The target was cytidine deaminase.

Target sequence: MSIQLTSEKFYTLRDKVLYARTKAYCPYSKFFVGAVILTKDGDYVSGCNVENSSYGGTICAERTAVVKSISEGIPKEDWVCLAVIGGHEKIVSPCGICRQFLSEFVPGHFPVIMFSGDGSRHKLMTMNELLPENFNSEFL

Starting nanobody, numbered sequentially along the chain: QLQLVESGGGLVQAGGSMRLSCAASGTVDVPLMGWHRQAPGKQRELVAKILFEVTNYDDSVKGRFTISRDNTKNTVYLQMNSLKVEDTAVYYCAAMGIGKNSGVYWGQGTQVTVSS

The structures and binding effects described here, however plausible, were computed rather than measured.

Step 1 introduced Pro31Ile in the binder's CDR1 and Gly99Gln in its CDR3. Pro31 had rested against target Val80, and Gly99 had shared a backbone hydrogen bond with target Glu77. Together, these substitutions were predicted to disfavor binding, so the starting design remained the baseline. Ile31 reached target Leu5 as well as Val80, but Gln99 lost the hydrogen bond, and binder Leu32 and Met96 both left target Pro111. Those losses probably outweighed the added packing.

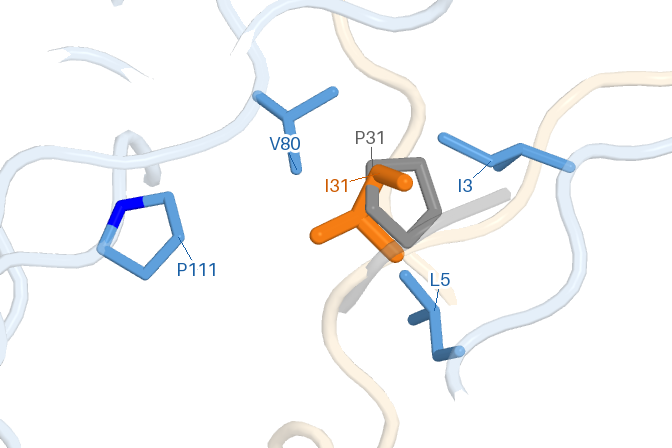
Pro31Ile beside target Leu5, Val80 and Pro111, with the old side chain gray, the new one orange and target residues blue. The close-ups each come from a single predicted structure, whose polar contacts are dashed; the text follows the consensus of the predictions, so the two can differ.

Step 2 paired Ile50Thr in CDR2 with Gly99Lys. Ile50 had only grazed target Leu124, whereas Gly99 had held the backbone of target Glu77. The binder with both substitutions was predicted to underperform the baseline by a wide margin. It could not be placed reliably on the target. Lysine may have disturbed a loop shape that depended on glycine, although the loss of isoleucine could also have contributed.

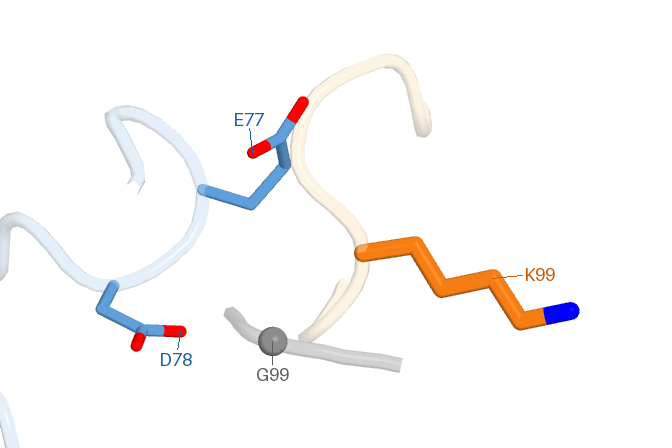
Gly99Lys laid onto the baseline pose, near target Glu77 and Asp78.

Step 3 made two CDR2 substitutions, Phe52Gln and Val54Ser. Phe52 had lain against target Leu5, Lys9, Leu38 and Ile113, and Val54 against target Phe10, His122 and Leu124. In silico, the pair lowered affinity sharply. No dependable binding arrangement emerged. Both replacements were polar, and they probably made a poor cover for this largely hydrophobic surface.

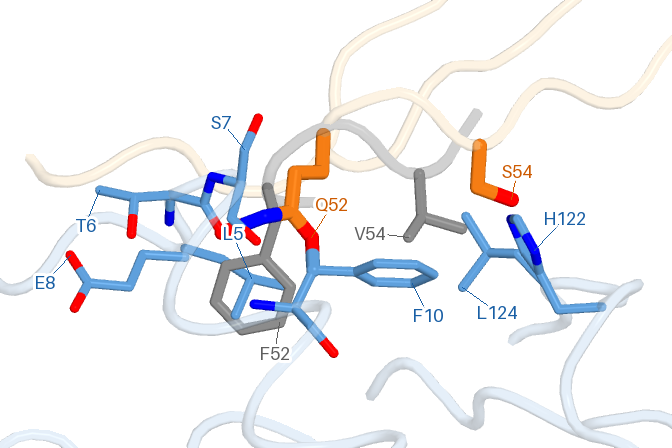
Phe52Gln and Val54Ser, with target Leu5, Phe10, His122 and Leu124.

Step 4 combined Asp29Ser in CDR1 with Val54Leu. Asp29 had brushed the target's N-terminus and Lys40, while Val54 had touched target Phe10, His122 and Leu124. These changes left predicted affinity about the same, and the baseline was kept. Ser29 stayed peripheral, and Leu54 retained target Phe10 and His122 while exchanging Leu124 for Ile113. One aliphatic side chain could apparently stand in for another here.

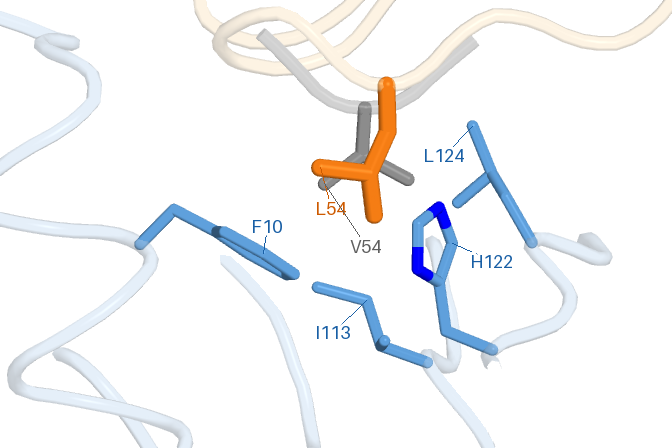
Val54Leu among target Phe10, Ile113, His122 and Leu124.

Step 5 brought together Phe52Pro and, in CDR3, Ile98His. Phe52 had covered the patch around target Leu5 and Leu38, and Ile98 had leaned on target Lys40. With this pair, modelled binding became much worse. The complex was too uncertain for contacts to be assigned. Proline removed the aromatic ring and restricted the backbone, either of which could have been costly, but its effect was not separated from that of His98.

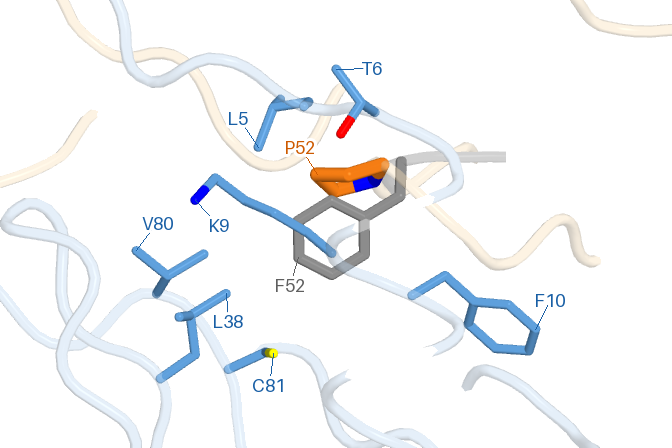
Phe52Pro laid onto the baseline pose, near target Leu5, Lys9, Phe10 and Leu38.

Step 6 made Gly99Gln alone, replacing the backbone partner of target Glu77. In this model, the substitution appeared to leave the binder far worse at binding. No convincing pose was found. Glycine can adopt backbone angles that are strained for other residues, and a need for such angles would fit the results with both glutamine and lysine. Why the penalty had been milder alongside Pro31Ile remained unclear.

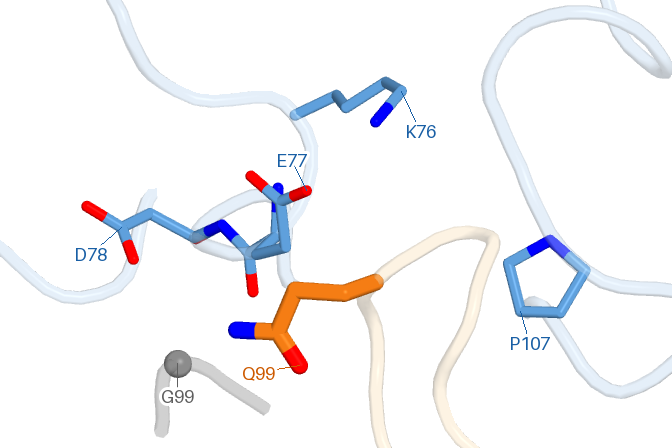
Gly99Gln laid onto the baseline pose, near target Lys76, Glu77, Asp78 and Pro107.

Step 7 introduced Asn56Asp in CDR2 and Met96Arg in CDR3. Asn56 had touched target Leu124 and hydrogen-bonded to its backbone, and Met96 had rested on target His109 and Pro111. The two substitutions were predicted to favor binding, and both entered the baseline. Asp56 traded the backbone bond for a salt bridge with target Lys123, despite lying near the like charge of target Glu129. Arg96 lay along target His109, Phe110 and Pro111, and hydrogen-bonded to His109 and the backbones of Trp79 and Val80. Arginine's long stem seemed to preserve methionine's packing while its tip added hydrogen bond donors, though the gain could not be assigned to either substitution alone.

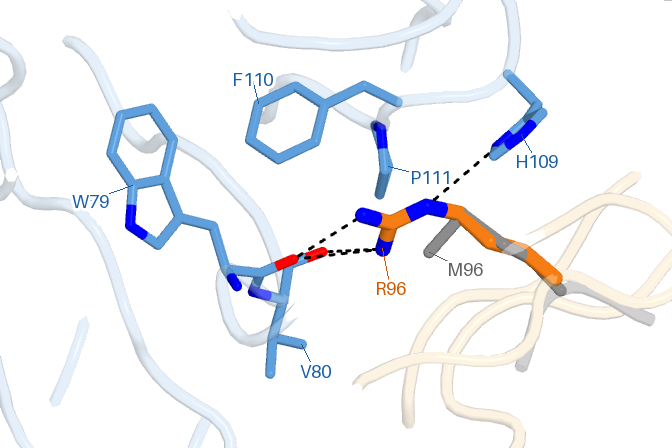
Met96Arg with target Trp79, Val80, His109, Phe110 and Pro111.

Step 8 made Asp56Met, replacing the residue that paired with target Lys123 and touched Leu124. This binder was predicted to fall far short of the baseline. Met56 still touched target Leu124, but the salt bridge was gone, and binder Lys49 lost contact with target Met125. Charge pairing therefore seemed to matter more here than nonpolar contact.

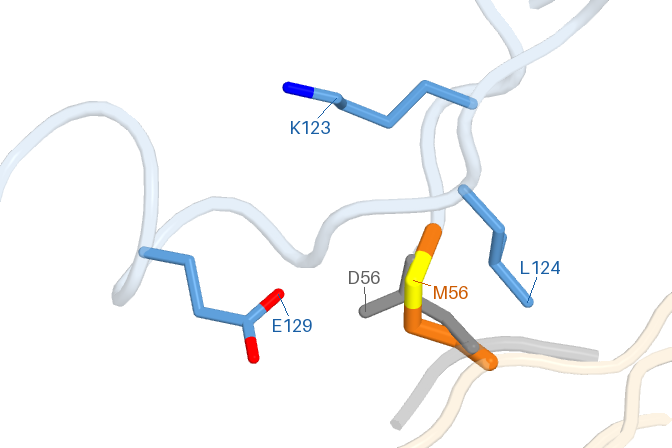
Asp56Met beside target Lys123, Leu124 and Glu129.

Step 9 made Pro31Ser, at the CDR1 position that had rested on target Val80. In silico, the substitution raised affinity, and it was carried forward. Ser31 itself only skimmed target Leu5 and Val80. Elsewhere, however, binder Asp29 gained a salt bridge with target Lys40, and binder Phe52 extended its packing to target Phe10 and Leu13. The benefit was probably indirect, with removal of the rigid proline allowing the binding loops to settle more closely.

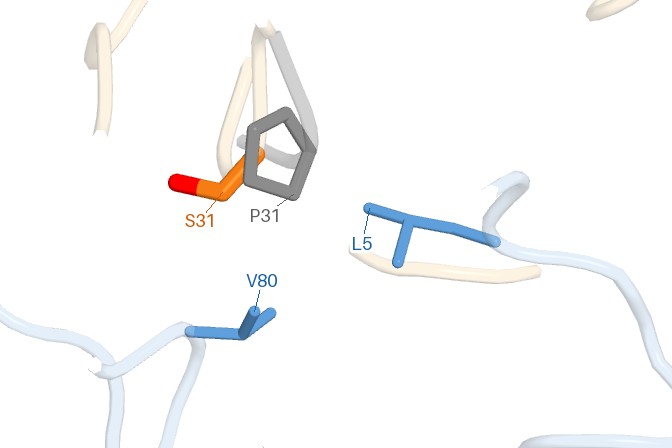
Pro31Ser beside target Leu5 and Val80.

Step 10 combined Phe52Tyr with Gly103Thr in CDR3. Phe52 had by then been surrounded by target Leu5, Lys9, Phe10, Leu13, Leu38, Cys81 and Ile113, whereas Gly103 had scarcely reached target His109. The changes greatly decreased predicted affinity. The binder shifted, Tyr52 touched only target Gln4 and Leu5, Thr103 made no lasting contact, and the salt bridge to target Lys40 disappeared. The hydrophobic pocket may have been unable to accommodate a hydroxyl group, although threonine could also have distorted CDR3.

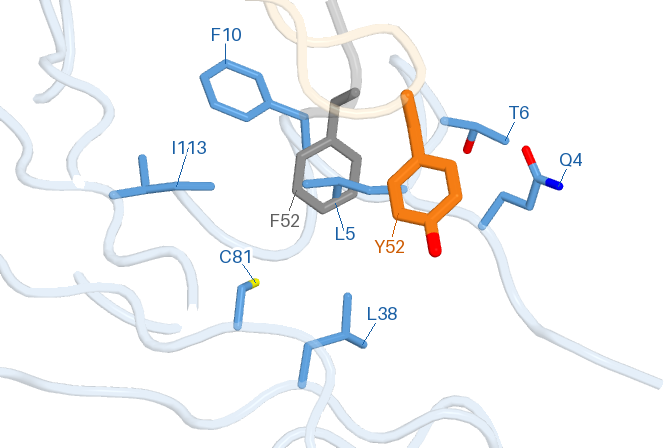
Phe52Tyr with target Gln4, Leu5, Phe10, Leu38 and Ile113.

Step 11 made Asp56His, again replacing the partner of target Lys123. With histidine here, computed binding became much worse. The binder had no well-defined position on the target. Histidine, like methionine, lacked the negative charge, which supported the inference that the salt bridge mattered.

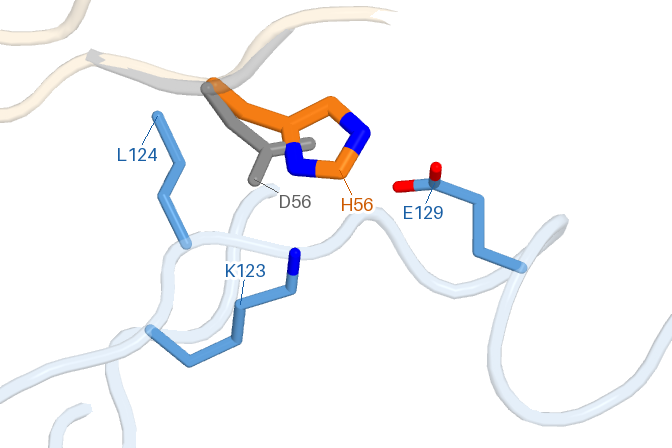
Asp56His laid onto the baseline pose, near target Lys123, Leu124 and Glu129.

Step 12 made Ser31Asn, where serine had lightly touched target Leu5 and Val80. In this model, the substitution appeared to leave the binder worse at binding. Yet Asn31 packed against target Val80 and hydrogen-bonded to its backbone, so the contacts did not explain the result. Possibly the new bond failed to repay the cost of stripping water from the amide.

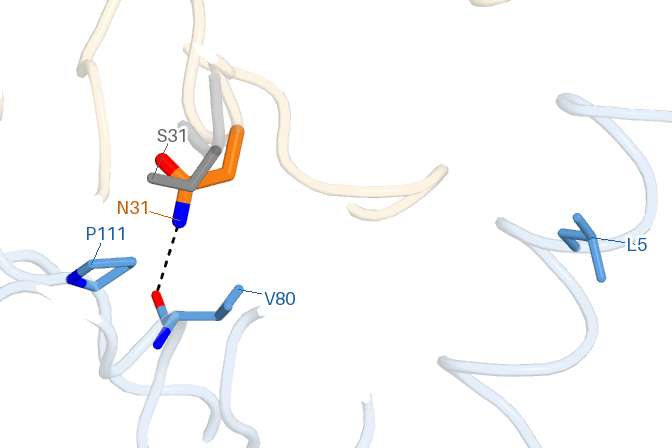
Ser31Asn beside target Leu5, Val80 and Pro111.

Step 13 altered CDR3 with Asn101Gly and Gly103Ala. Asn101 had made no persistent contact with the target, and Gly103 had only grazed target His109. The pair was predicted to disfavor binding strongly. Neither new residue engaged the target, but binder Ser102 lost contact with target Glu77, and binder Phe52 with target Leu13. Moving a glycine may have changed the loop's preferred shape, which would explain how residues with so little contact could matter.

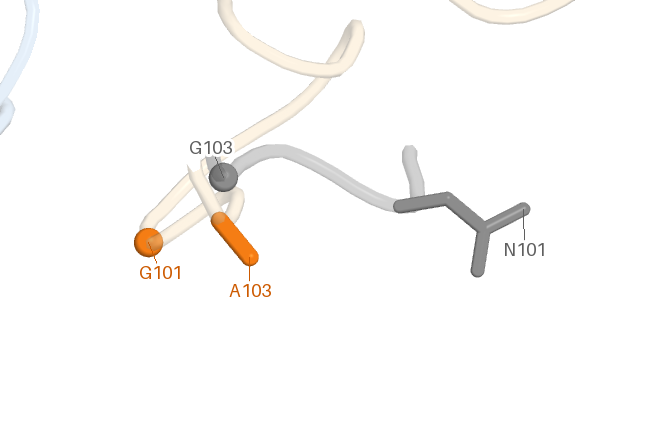
Asn101Gly and Gly103Ala, with the baseline binder laid onto the variant's pose.

Step 14 made Leu51Tyr in CDR2. Leu51 had nestled among target Cys81, Pro111, Ile113 and Leu124, all in strands. The tyrosine variant was predicted to underperform the baseline severely. Its placement on the target was unreliable. A site that fitted leucine probably had too little room for a longer, rigid ring with a polar tip.

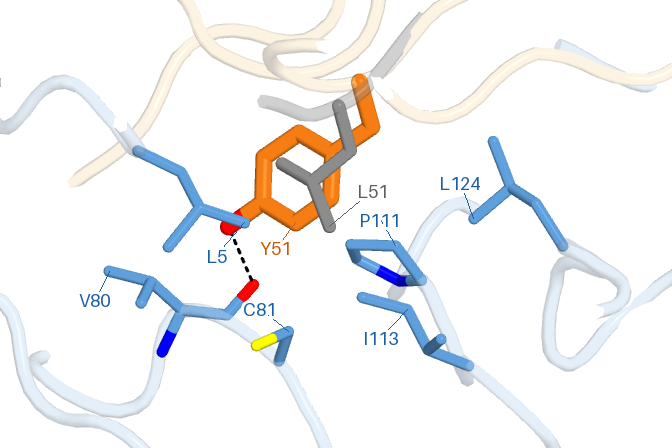
Leu51Tyr among target Cys81, Pro111, Ile113 and Leu124.

Step 15 paired Arg96Glu with Gly103Phe. Arg96 had bonded to the backbones of target Trp79 and Val80 and lain along His109 to Pro111, while Gly103 had just reached target His109. In silico, the substitutions lowered affinity. The binder adopted a different pose, with Glu96 touching target His109 and hydrogen-bonding to Thr126 and Asn128, and Phe103 finding no stable partner. Glutamate could not donate arginine's hydrogen bonds to backbone carbonyls, a likely cause of the rearrangement, though the loss of glycine may have shared in it.

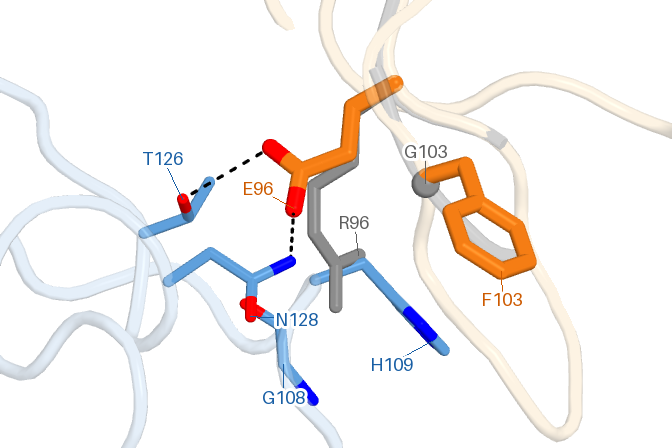
Arg96Glu and Gly103Phe near target His109, Thr126 and Asn128, with the baseline binder laid onto the variant's pose.

Step 16 combined Phe52Val with Asp56Trp. Phe52 had filled the target's hydrophobic pocket, and Asp56 had paired with target Lys123. These changes decreased predicted affinity by a large amount. The pose shifted, leaving Val52 without lasting contact and Trp56 against target His122, and the salt bridges to target Lys123 and Lys40 were lost. Valine was probably too short for the pocket, while tryptophan offered bulk in place of charge.

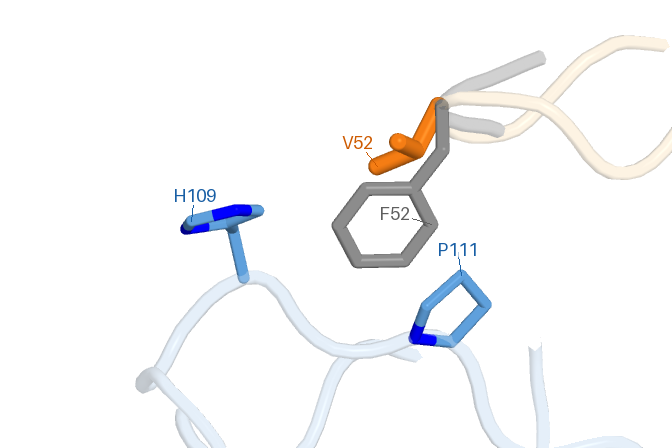
Phe52Val with target His109 and Pro111, with the baseline binder laid onto the variant's pose.

Step 17 introduced Asp29Gln and, at the base of CDR3, Ala94Tyr. Asp29 had formed a hydrogen bond with target Ser2 and a salt bridge with target Lys40, whereas Ala94 had no regular target contact. With this pair, modelled binding became far worse. No trustworthy complex was obtained. Either the loss of charge or crowding of the binder's own structure by tyrosine could have been responsible.

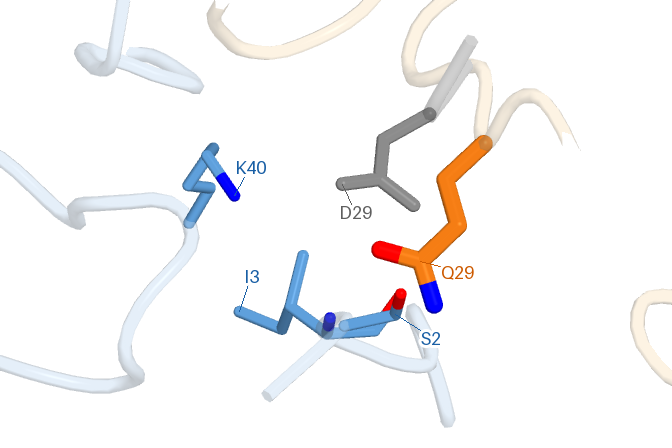
Asp29Gln laid onto the baseline pose, near target Ser2, Ile3 and Lys40.

The best design was therefore the baseline established in step 9, carrying Pro31Ser, Asn56Asp and Met96Arg. It was predicted to bind far better than the starting nanobody, and its interface was modelled with confidence.

Final sequence: QLQLVESGGGLVQAGGSMRLSCAASGTVDVSLMGWHRQAPGKQRELVAKILFEVTDYDDSVKGRFTISRDNTKNTVYLQMNSLKVEDTAVYYCAARGIGKNSGVYWGQGTQVTVSS

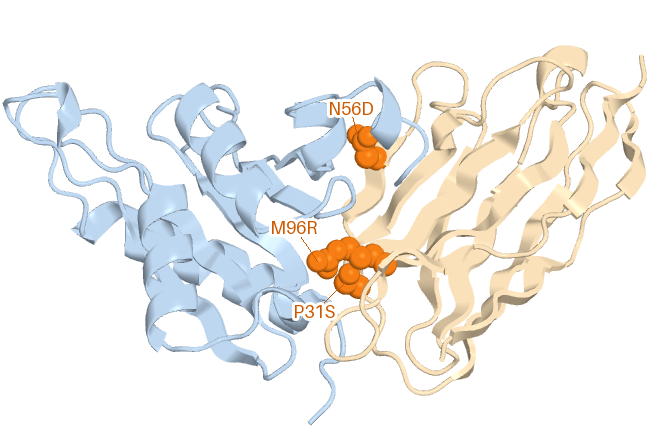
The final complex, with the target pale blue, the binder pale orange and the side chains that differ from the start shown as orange spheres.

Overall, the predictions favored a closely fitted hydrophobic center in the binder's CDR2: Leu51 against the target's strands, Phe52 in the pocket lined by target Leu5, Phe10, Leu13, Leu38 and Ile113, and valine or perhaps leucine at position 54. Around it they favored specific polar partners, with binder Asp56 facing target Lys123, binder Asp29 facing target Lys40, and binder Arg96 bonding to the backbones of target Trp79 and Val80. The salt bridge from binder Lys49 to target Glu129 was also part of this rim, although that position was never varied. In the binder's loops, serine was preferred at position 31, as was glycine at 99 and, less certainly, at 103.

The changes to avoid in the binder, by the same predictions, were tyrosine at position 51, removal of the charge at 56, and a long side chain at 99. Every variant that replaced Phe52 or Gly103, or reversed the charge at 96, also fared worse, though each carried a second substitution that may have shared the responsibility.